# Editing a minibinder for the CRM domain of CRS2-associated factor 1

The target is the CRM domain of chloroplastic CRS2-associated factor 1 from Arabidopsis thaliana.

Target sequence: EGLTRQEATNMRRKGRELMPICKLGKNGVYCDLVKNVKEAFEVCELVRIDCQGMKGSDFRKIGAKLKDLVPCVLVSFENEQILIWRGREWKSSLTTP

Starting binder sequence: SLSQYLQHFFEKQKNLSPKLQREAKELVKEYERLVKEQGVKDFKSELKIAKKIVRKFRRLKAQ

The predicted pose of the binder on its target:
């Protein structure tokens, strides 16, 4: 269900090339983030989230809370940004007849 | 723009024929052209265009 070590390394490499398309602001309002991530996952397997507004926060706790709200796999936490993957068992609109 | 995300998304699709792989690359180019021509700058509008591109890919794959 999760990433192999090699897959995780490849996704971190590819993820560094991606611009953030979702944002978590300094007040930590997750409802907008969750909505935007769910919409993004309709067309994107990897999503990079800008959490610079949460500078100084414990990003492990942020990631754990995000996993509770959105089915995803946490790939990396770098430079106040979170990289998430929808998951191997994710059913894309491309696989549904 | 979401073009990088779409490119990655199509690269991860399994069992694509060489024809579908070429068409997926053309769809990324089509996405880029539509965003530029319409002057779209916001995420929600870009996502709407991206969804249209993915639906077109689904129709091609279903053939």
């Amino acid at each position: 269900e999760g990433l192999t070590r090699q897959e995780a390394t490849n996704m971190r490499r590819k993820g560094r090339e991606l611009m953030p398309i979702c944002k978590l602001g300094k007040n930590g309002v997750y409802c907008d983030l969750v909505k935007n991530v769910k919409e993004a996952f309709e067309v994107c397997e990897l999503v990079r989230i800008d959490c610079q507004g949460m500078k100084g926060s414990d990003f492990r706790k942020i990631g754990a809370k995000l996993k509770d709200l959105v089915p995803c796999v946490l790939v990396s936490f770098e430079n106040e940004q979170i990289l998430i993957w929808r998951g191997r068992e994710w059913k894309s609109s491309l696989t549904t007849p | 723009s979401l073009s990088q995300y779409l490119q990655h998304f199509f690269e991860k699709q399994k069992n694509l024929s060489p024809k579908l792989q070429r068409e997926a690359k053309e769809l990324v180019k089509e996405y880029e052209r539509l965003v530029k021509e319409q002057g779209v700058k916001d995420f929600k509008s870009e996502l709407k265009i991206a969804k249209k591109i993915v639906r077109k890919f689904r129709r091609l794959k279903a053939q």

All structures and binding outcomes here are computed predictions, with nothing measured in the lab.

## Round 1: Tyr5Phe and Phe9Asp

What do Tyr5Phe and Phe9Asp do in the binder's first helix? They are predicted to impair binding, so the starting sequence remains the working design. The model cannot place either version reliably on the target, leaving no contacts to compare. One edit removes a hydroxyl and the other trades a hydrophobic ring for a negative charge, and either could be responsible.

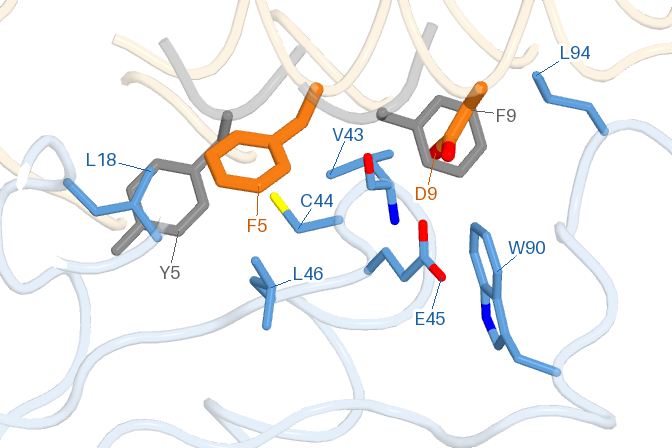
Tyr5Phe and Phe9Asp, with old side chains in gray, new ones in orange, and target residues including Leu18, Val43 and Leu46 in blue. In every panel, a dashed line is a polar contact in that particular model; the text goes by what most predictions agree on, which may be fewer bonds.

## Round 2: Ser3Lys

How does Ser3Lys fare near the start of the same helix? It ranks worse and is dropped. A small polar side chain becomes long and positively charged, but with no dependable pose for either design, the reason for the decline is unclear.

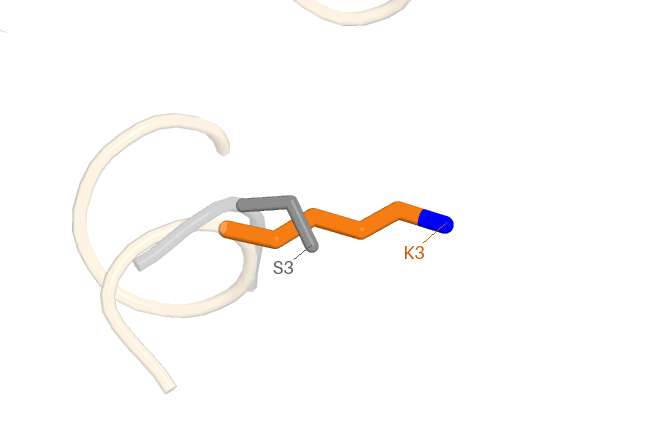
Ser3Lys, with the old binder laid onto the new pose and no target residue near enough to draw.

## Round 3: Ser3Lys, His8Arg and Lys44Gln

What if Ser3Lys comes with His8Arg in the first helix and Lys44Gln in the third? By the model, this variant is less likely to bind, and the working design stands. The edits add positive charge to one helix and remove it from the other, and the binder's placement stays uncertain. Since Ser3Lys ranks worse alone, the result says little about its companions.

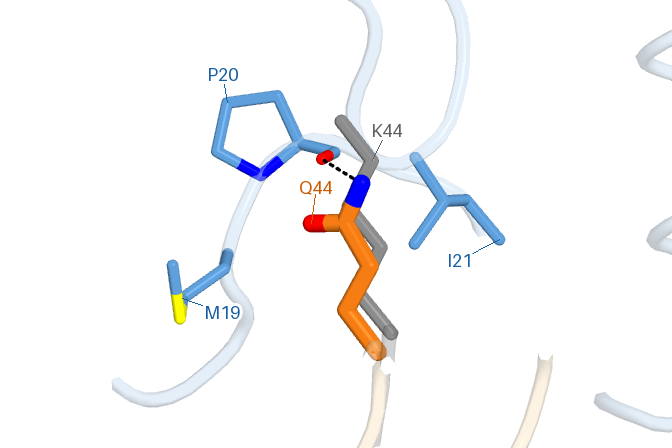
Lys44Gln near target Met19, Pro20 and Ile21, with the old binder overlaid on the new pose.

## Round 4: His8Tyr and Ala50Leu

What comes of enlarging two side chains with His8Tyr and Ala50Leu? Predicted binding is about the same, and neither edit is kept. A larger ring on the first helix and more hydrophobic bulk on the third still leave the model unsure where the binder sits.

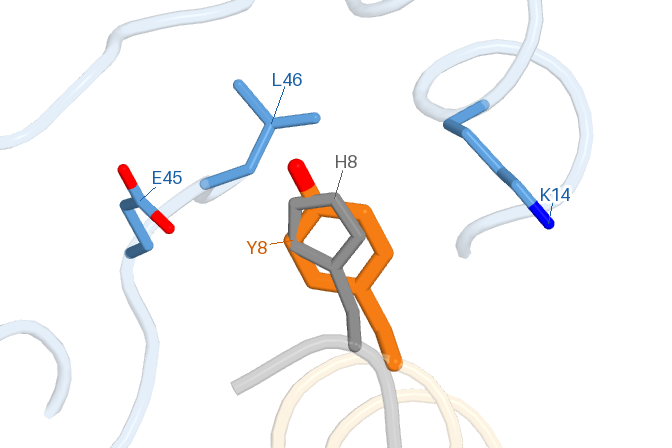
His8Tyr beside target Lys14, Glu45 and Leu46.

## Round 5: Tyr5Phe and Lys12Asn

How does Tyr5Phe do when paired with Lys12Asn, further along the first helix? The pair is predicted to weaken binding and is set aside. The binder gives up a hydroxyl and a positive charge, with no trustworthy pose to show which matters. Tyr5Phe has now appeared in two unfavorable pairs, which casts suspicion on it without isolating it.

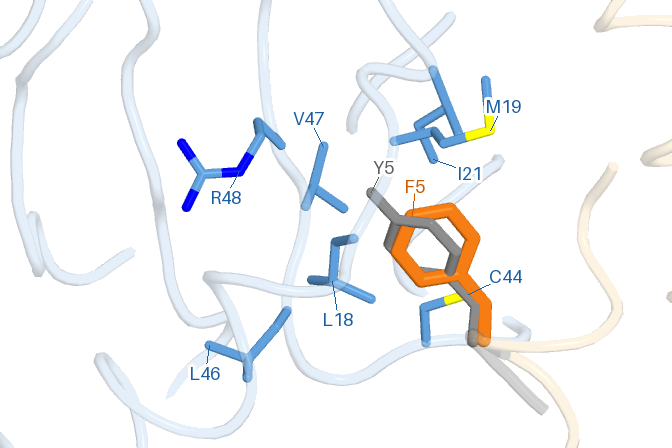
Tyr5Phe among target residues including Leu18, Met19, Ile21 and Arg48.

## Round 6: His8Phe

What happens with His8Phe alone? The variant ranks slightly better and becomes the working design. The model now settles on a pose, with Phe8 of the binder's first helix lying against target Lys14 and Leu46.

Phenylalanine is more hydrophobic than histidine, which plausibly suits a surface made from a leucine and the carbon stem of a lysine. Tyrosine offers a similar ring yet brings no gain in round 4, perhaps because of its hydroxyl or the accompanying Ala50Leu.

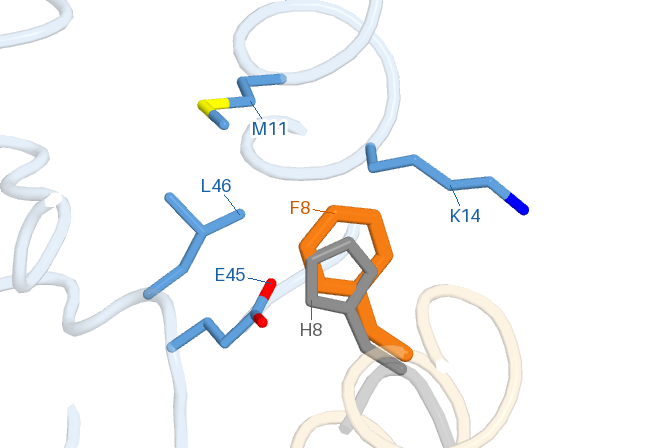
His8Phe with target Met11, Lys14, Glu45 and Leu46.

## Round 7: Lys44Pro

How does the third helix respond to Lys44Pro? The ranking hardly moves, so the lysine stays. Binder Lys44 forms a salt bridge with target Glu39 but also sits near the positive charge of target Lys35. Proline has neither interaction and only grazes target Asn36, so losing an attraction and a repulsion together may roughly cancel. Contacts also shift elsewhere, which blurs that reading.

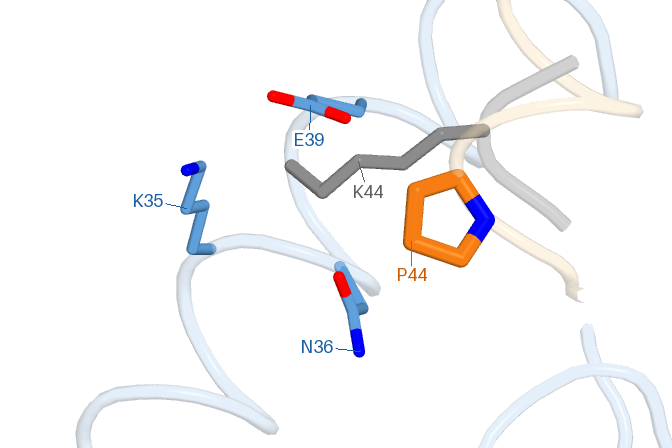
Lys44Pro beside target Lys35, Asn36 and Glu39.

## Round 8: Lys51Trp

What does Lys51Trp do in the middle of the third helix? The variant is predicted to bind worse and is discarded. Binder Lys51 rests against target Glu42, whereas the tryptophan version has no reliable pose at all. A flexible, positive side chain probably suits this acidic stretch of target helix better than a bulky, rigid ring system.

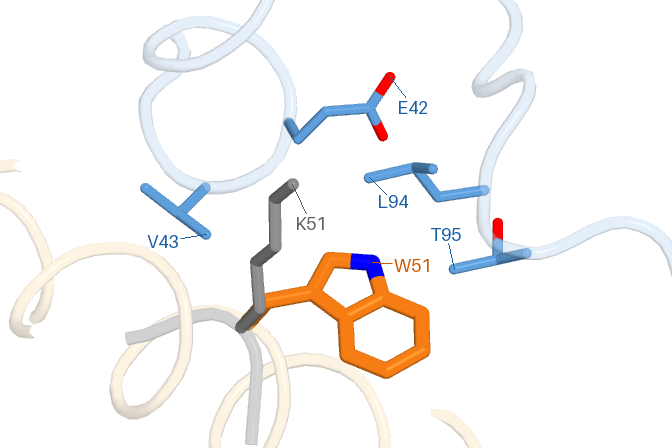
Lys51Trp with target Glu42, Val43, Leu94 and Thr95.

## Round 9: Lys12His

Does Lys12His, in the first helix, change the prediction? It ranks about level with the working design and is not adopted. Histidine keeps the lysine's contact with target Glu45 and adds a hydrogen bond to it. Meanwhile, binder Glu11 loses its salt bridge to target Lys14, which may offset the gain.

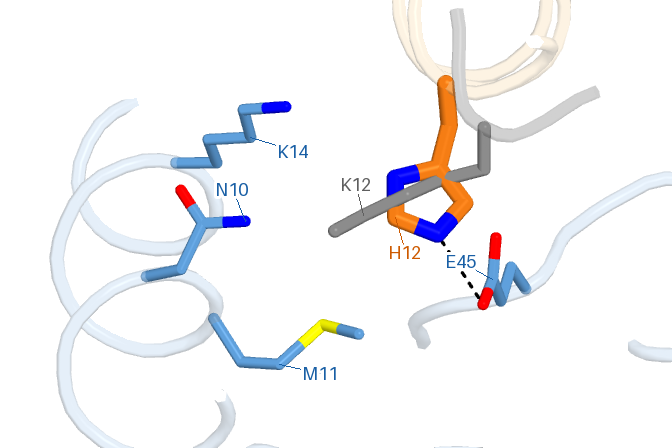
Lys12His near target Asn10, Met11, Lys14 and Glu45.

## Round 10: Lys12Arg, Lys14Pro and Leu47Met

What is the combined effect of Lys12Arg, Lys14Pro and Leu47Met? They are predicted to improve binding by a wide margin, and all three enter the working design.

Where binder Lys12 simply leans on target Glu45, Arg12 forms a salt bridge with it and also reaches target Met11. Arginine's long chain and broad, charged tip are well suited to doing both. On the third helix, Met47 keeps leucine's contacts with target Glu39 and Val43 and adds Ala40, perhaps because an unbranched chain fits more freely. Binder position 14 lies in a loop with no lasting target contact before or after, though proline may stiffen that loop.

Elsewhere, binder Phe8 gains contact with target Met11, and binder Phe9 with target Cys44. Because the edits arrive together, this round cannot divide the credit.

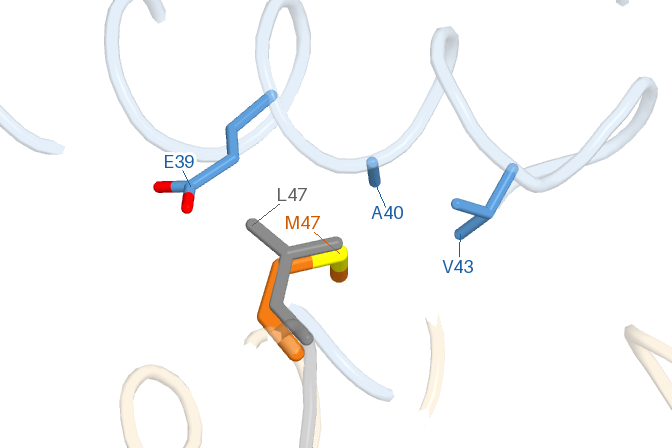
Leu47Met against target Glu39, Ala40 and Val43.

## Round 11: Tyr31Phe, Lys44Arg and Met47Leu

Where do Tyr31Phe, Lys44Arg and the reversal Met47Leu leave the design? It is about as likely to bind as before, by the model, and none of them is kept. Binder position 31, on the second helix, stays off the interface. Arg44 preserves the salt bridge to target Glu39 and adds a hydrogen bond to target Asn36, while Leu47 gives up target Ala40. Methionine therefore looks dispensable, unless the other edits are compensating for its loss.

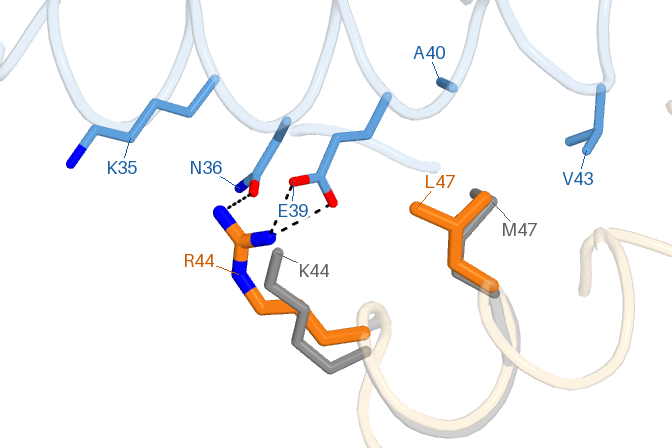
Met47Leu and Lys44Arg with target residues including Asn36, Glu39, Ala40 and Val43.

## Round 12: Tyr31Phe and Lys48Arg

What about Tyr31Phe with Lys48Arg on the third helix? Predicted binding is essentially unchanged, and so the working design carries on without them. Neither position holds a steady contact with the target in either form, which fits a neutral result for such conservative swaps.

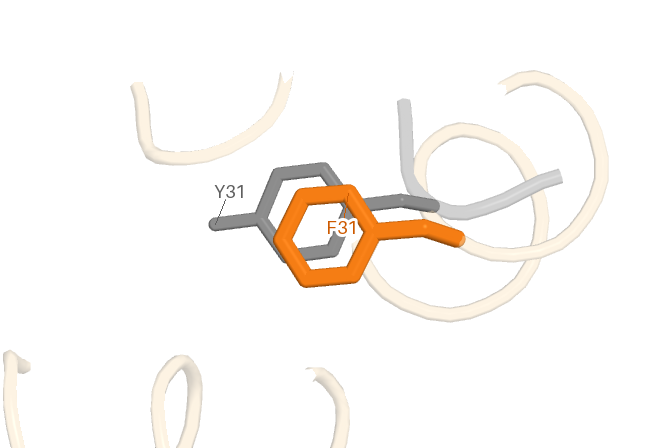
Tyr31Phe, with no target residue close enough to show.

## Round 13: Lys61Leu

Does Lys61Leu matter at the far end of the third helix? It makes little difference to the ranking and is left out. Neither side chain engages the target consistently, so the added hydrophobic surface apparently finds nothing to bury itself against.

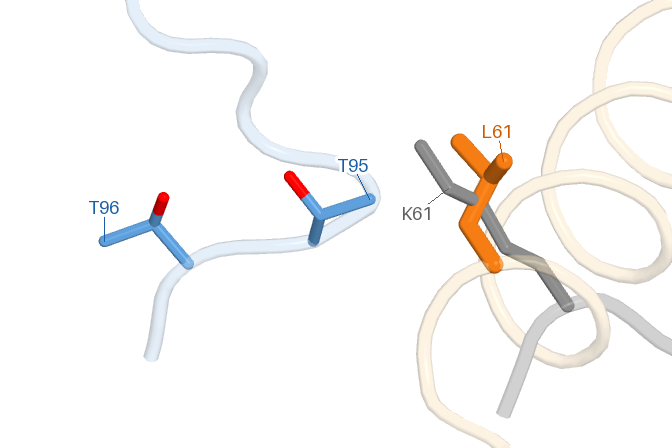
Lys61Leu with target Thr95 and Thr96.

## Round 14: Phe8His and Arg12Lys

What if Phe8His and Arg12Lys restore two starting residues on the first helix? The double reversal is predicted to weaken binding, so Phe8 and Arg12 stay. His8 still meets target Lys14 and Leu46, but both binder positions lose target Met11, and Lys12 merely brushes target Glu45 without a salt bridge. Binder Lys44 also loses its bridge to target Glu39.

Since Pro14 and Met47 are still present, the result supports a contribution from Phe8 and Arg12 as a pair, probably by covering target Met11 and pairing with Glu45.

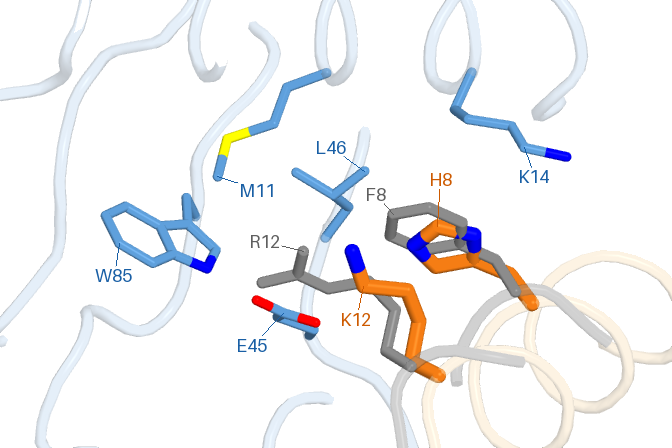
Phe8His and Arg12Lys near target Met11, Lys14, Glu45 and Leu46.

## Round 15: Lys36Arg and Val40Ala

How do Lys36Arg in the second helix and Val40Ala in the following loop fare? The variant is predicted to bind slightly better, and both edits join the working design. Neither binder position has a persistent target contact before or after, so the contacts do not explain this small gain.

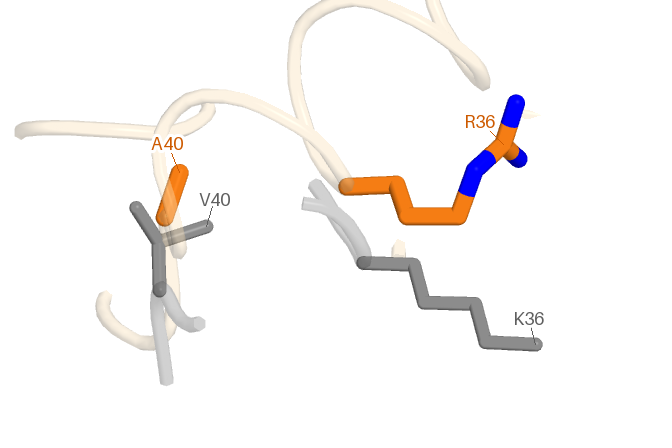
Lys36Arg and Val40Ala, with no target residue within drawing distance.

## Round 16: Gln4Phe, Tyr5Phe and Arg12Asn

What follows from putting Gln4Phe, Tyr5Phe and Arg12Asn into the first helix? The design ranks far worse, and the edits are rejected. The model can no longer place the binder with confidence, so only the old contacts offer clues.

Binder Gln4 just skims target Glu17 and Leu18. Tyr5, in contrast, nestles among target Leu18, Ile21, Cys44, Leu46 and Val47 and hydrogen-bonds to the backbone of Met19 and Arg48. Phenylalanine lacks the hydroxyl that presumably makes those bonds. Asparagine at binder position 12 is short and neutral, so it cannot reproduce the salt bridge to target Glu45. Both losses are plausible causes, and the new ring at position 4 may also play a part.

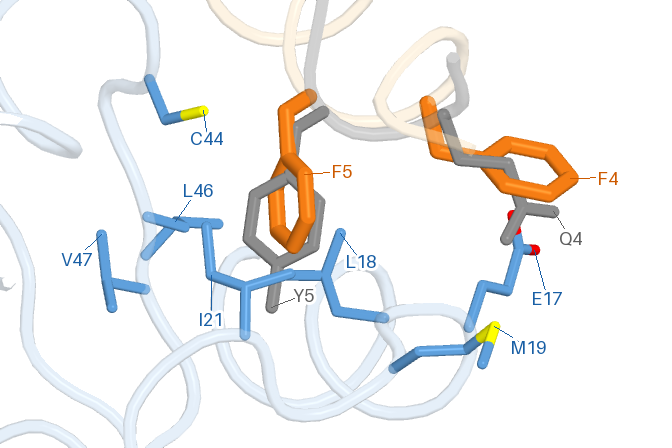
Tyr5Phe and Gln4Phe with target residues including Glu17, Leu18, Met19 and Ile21.

## Round 17: Gln4Gly, Val28Ile and Arg36Lys

What do Gln4Gly, Val28Ile and Arg36Lys do together? They leave predicted binding about where it is and are not carried forward. Gly4 retains only a glancing contact with target Leu18, while positions 28 and 36 on the binder's second helix remain clear of the interface. The glutamine side chain thus seems to contribute little.

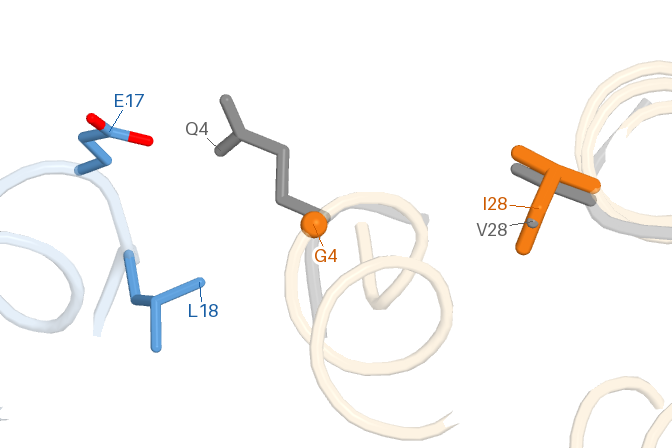
Gln4Gly and Val28Ile, shown with target Glu17 and Leu18.

## The resulting design

The best design overall is the one from round 15: SLSQYLQFFFERQPNLSPKLQREAKELVKEYERLVREQGAKDFKSEMKIAKKIVRKFRRLKAQ

It carries His8Phe, Lys12Arg, Lys14Pro, Lys36Arg, Val40Ala and Leu47Met. It ranks far better than the start, although the model is only moderately confident in its interface.

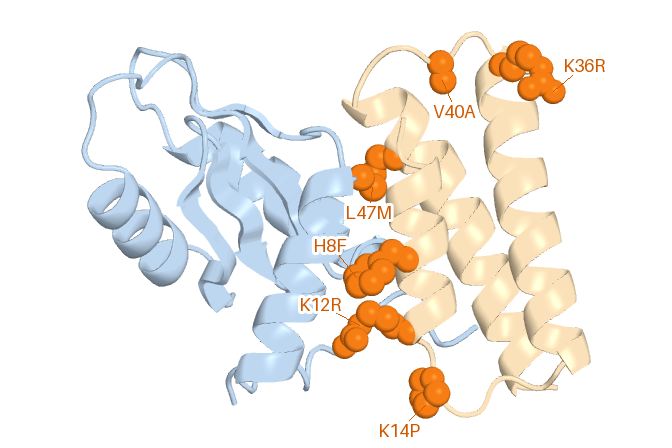
The final complex, with the target in pale blue, the binder in pale orange and side chains that differ from the start as orange spheres.

## What this target wants from a binder

The predictions favor an aromatic face on the binder's first helix, with a positive charge at one end. Tyr5 combines hydrophobic packing with hydrogen bonds to the target backbone. Phe8 covers target Met11, Lys14 and Leu46, and Phe9 lies on target Val43 and Cys44. At position 12, the best-ranked designs use arginine, which reaches both Met11 and Glu45 on the target.

On the third helix, the modelled interface pairs hydrophobic side chains with basic ones. Binder Phe43, Met47, Ala50 and Val54 follow the target helix from Asn36 to Val43, while binder Lys44 and Lys51 form salt bridges with target Glu39. Positions 44 and 47 appear to allow some variation.

The predictions argue against tryptophan at binder position 51, lysine at 3, and returning 8 and 12 together to histidine and lysine. Every variant containing Tyr5Phe, Phe9Asp or asparagine at 12 also ranks worse, though none of these is tested alone. Edits confined to positions off the interface change little, so the favored course is to preserve the rings at 5, 8 and 9, the tyrosine hydroxyl, and the positive side chains facing the target's glutamates.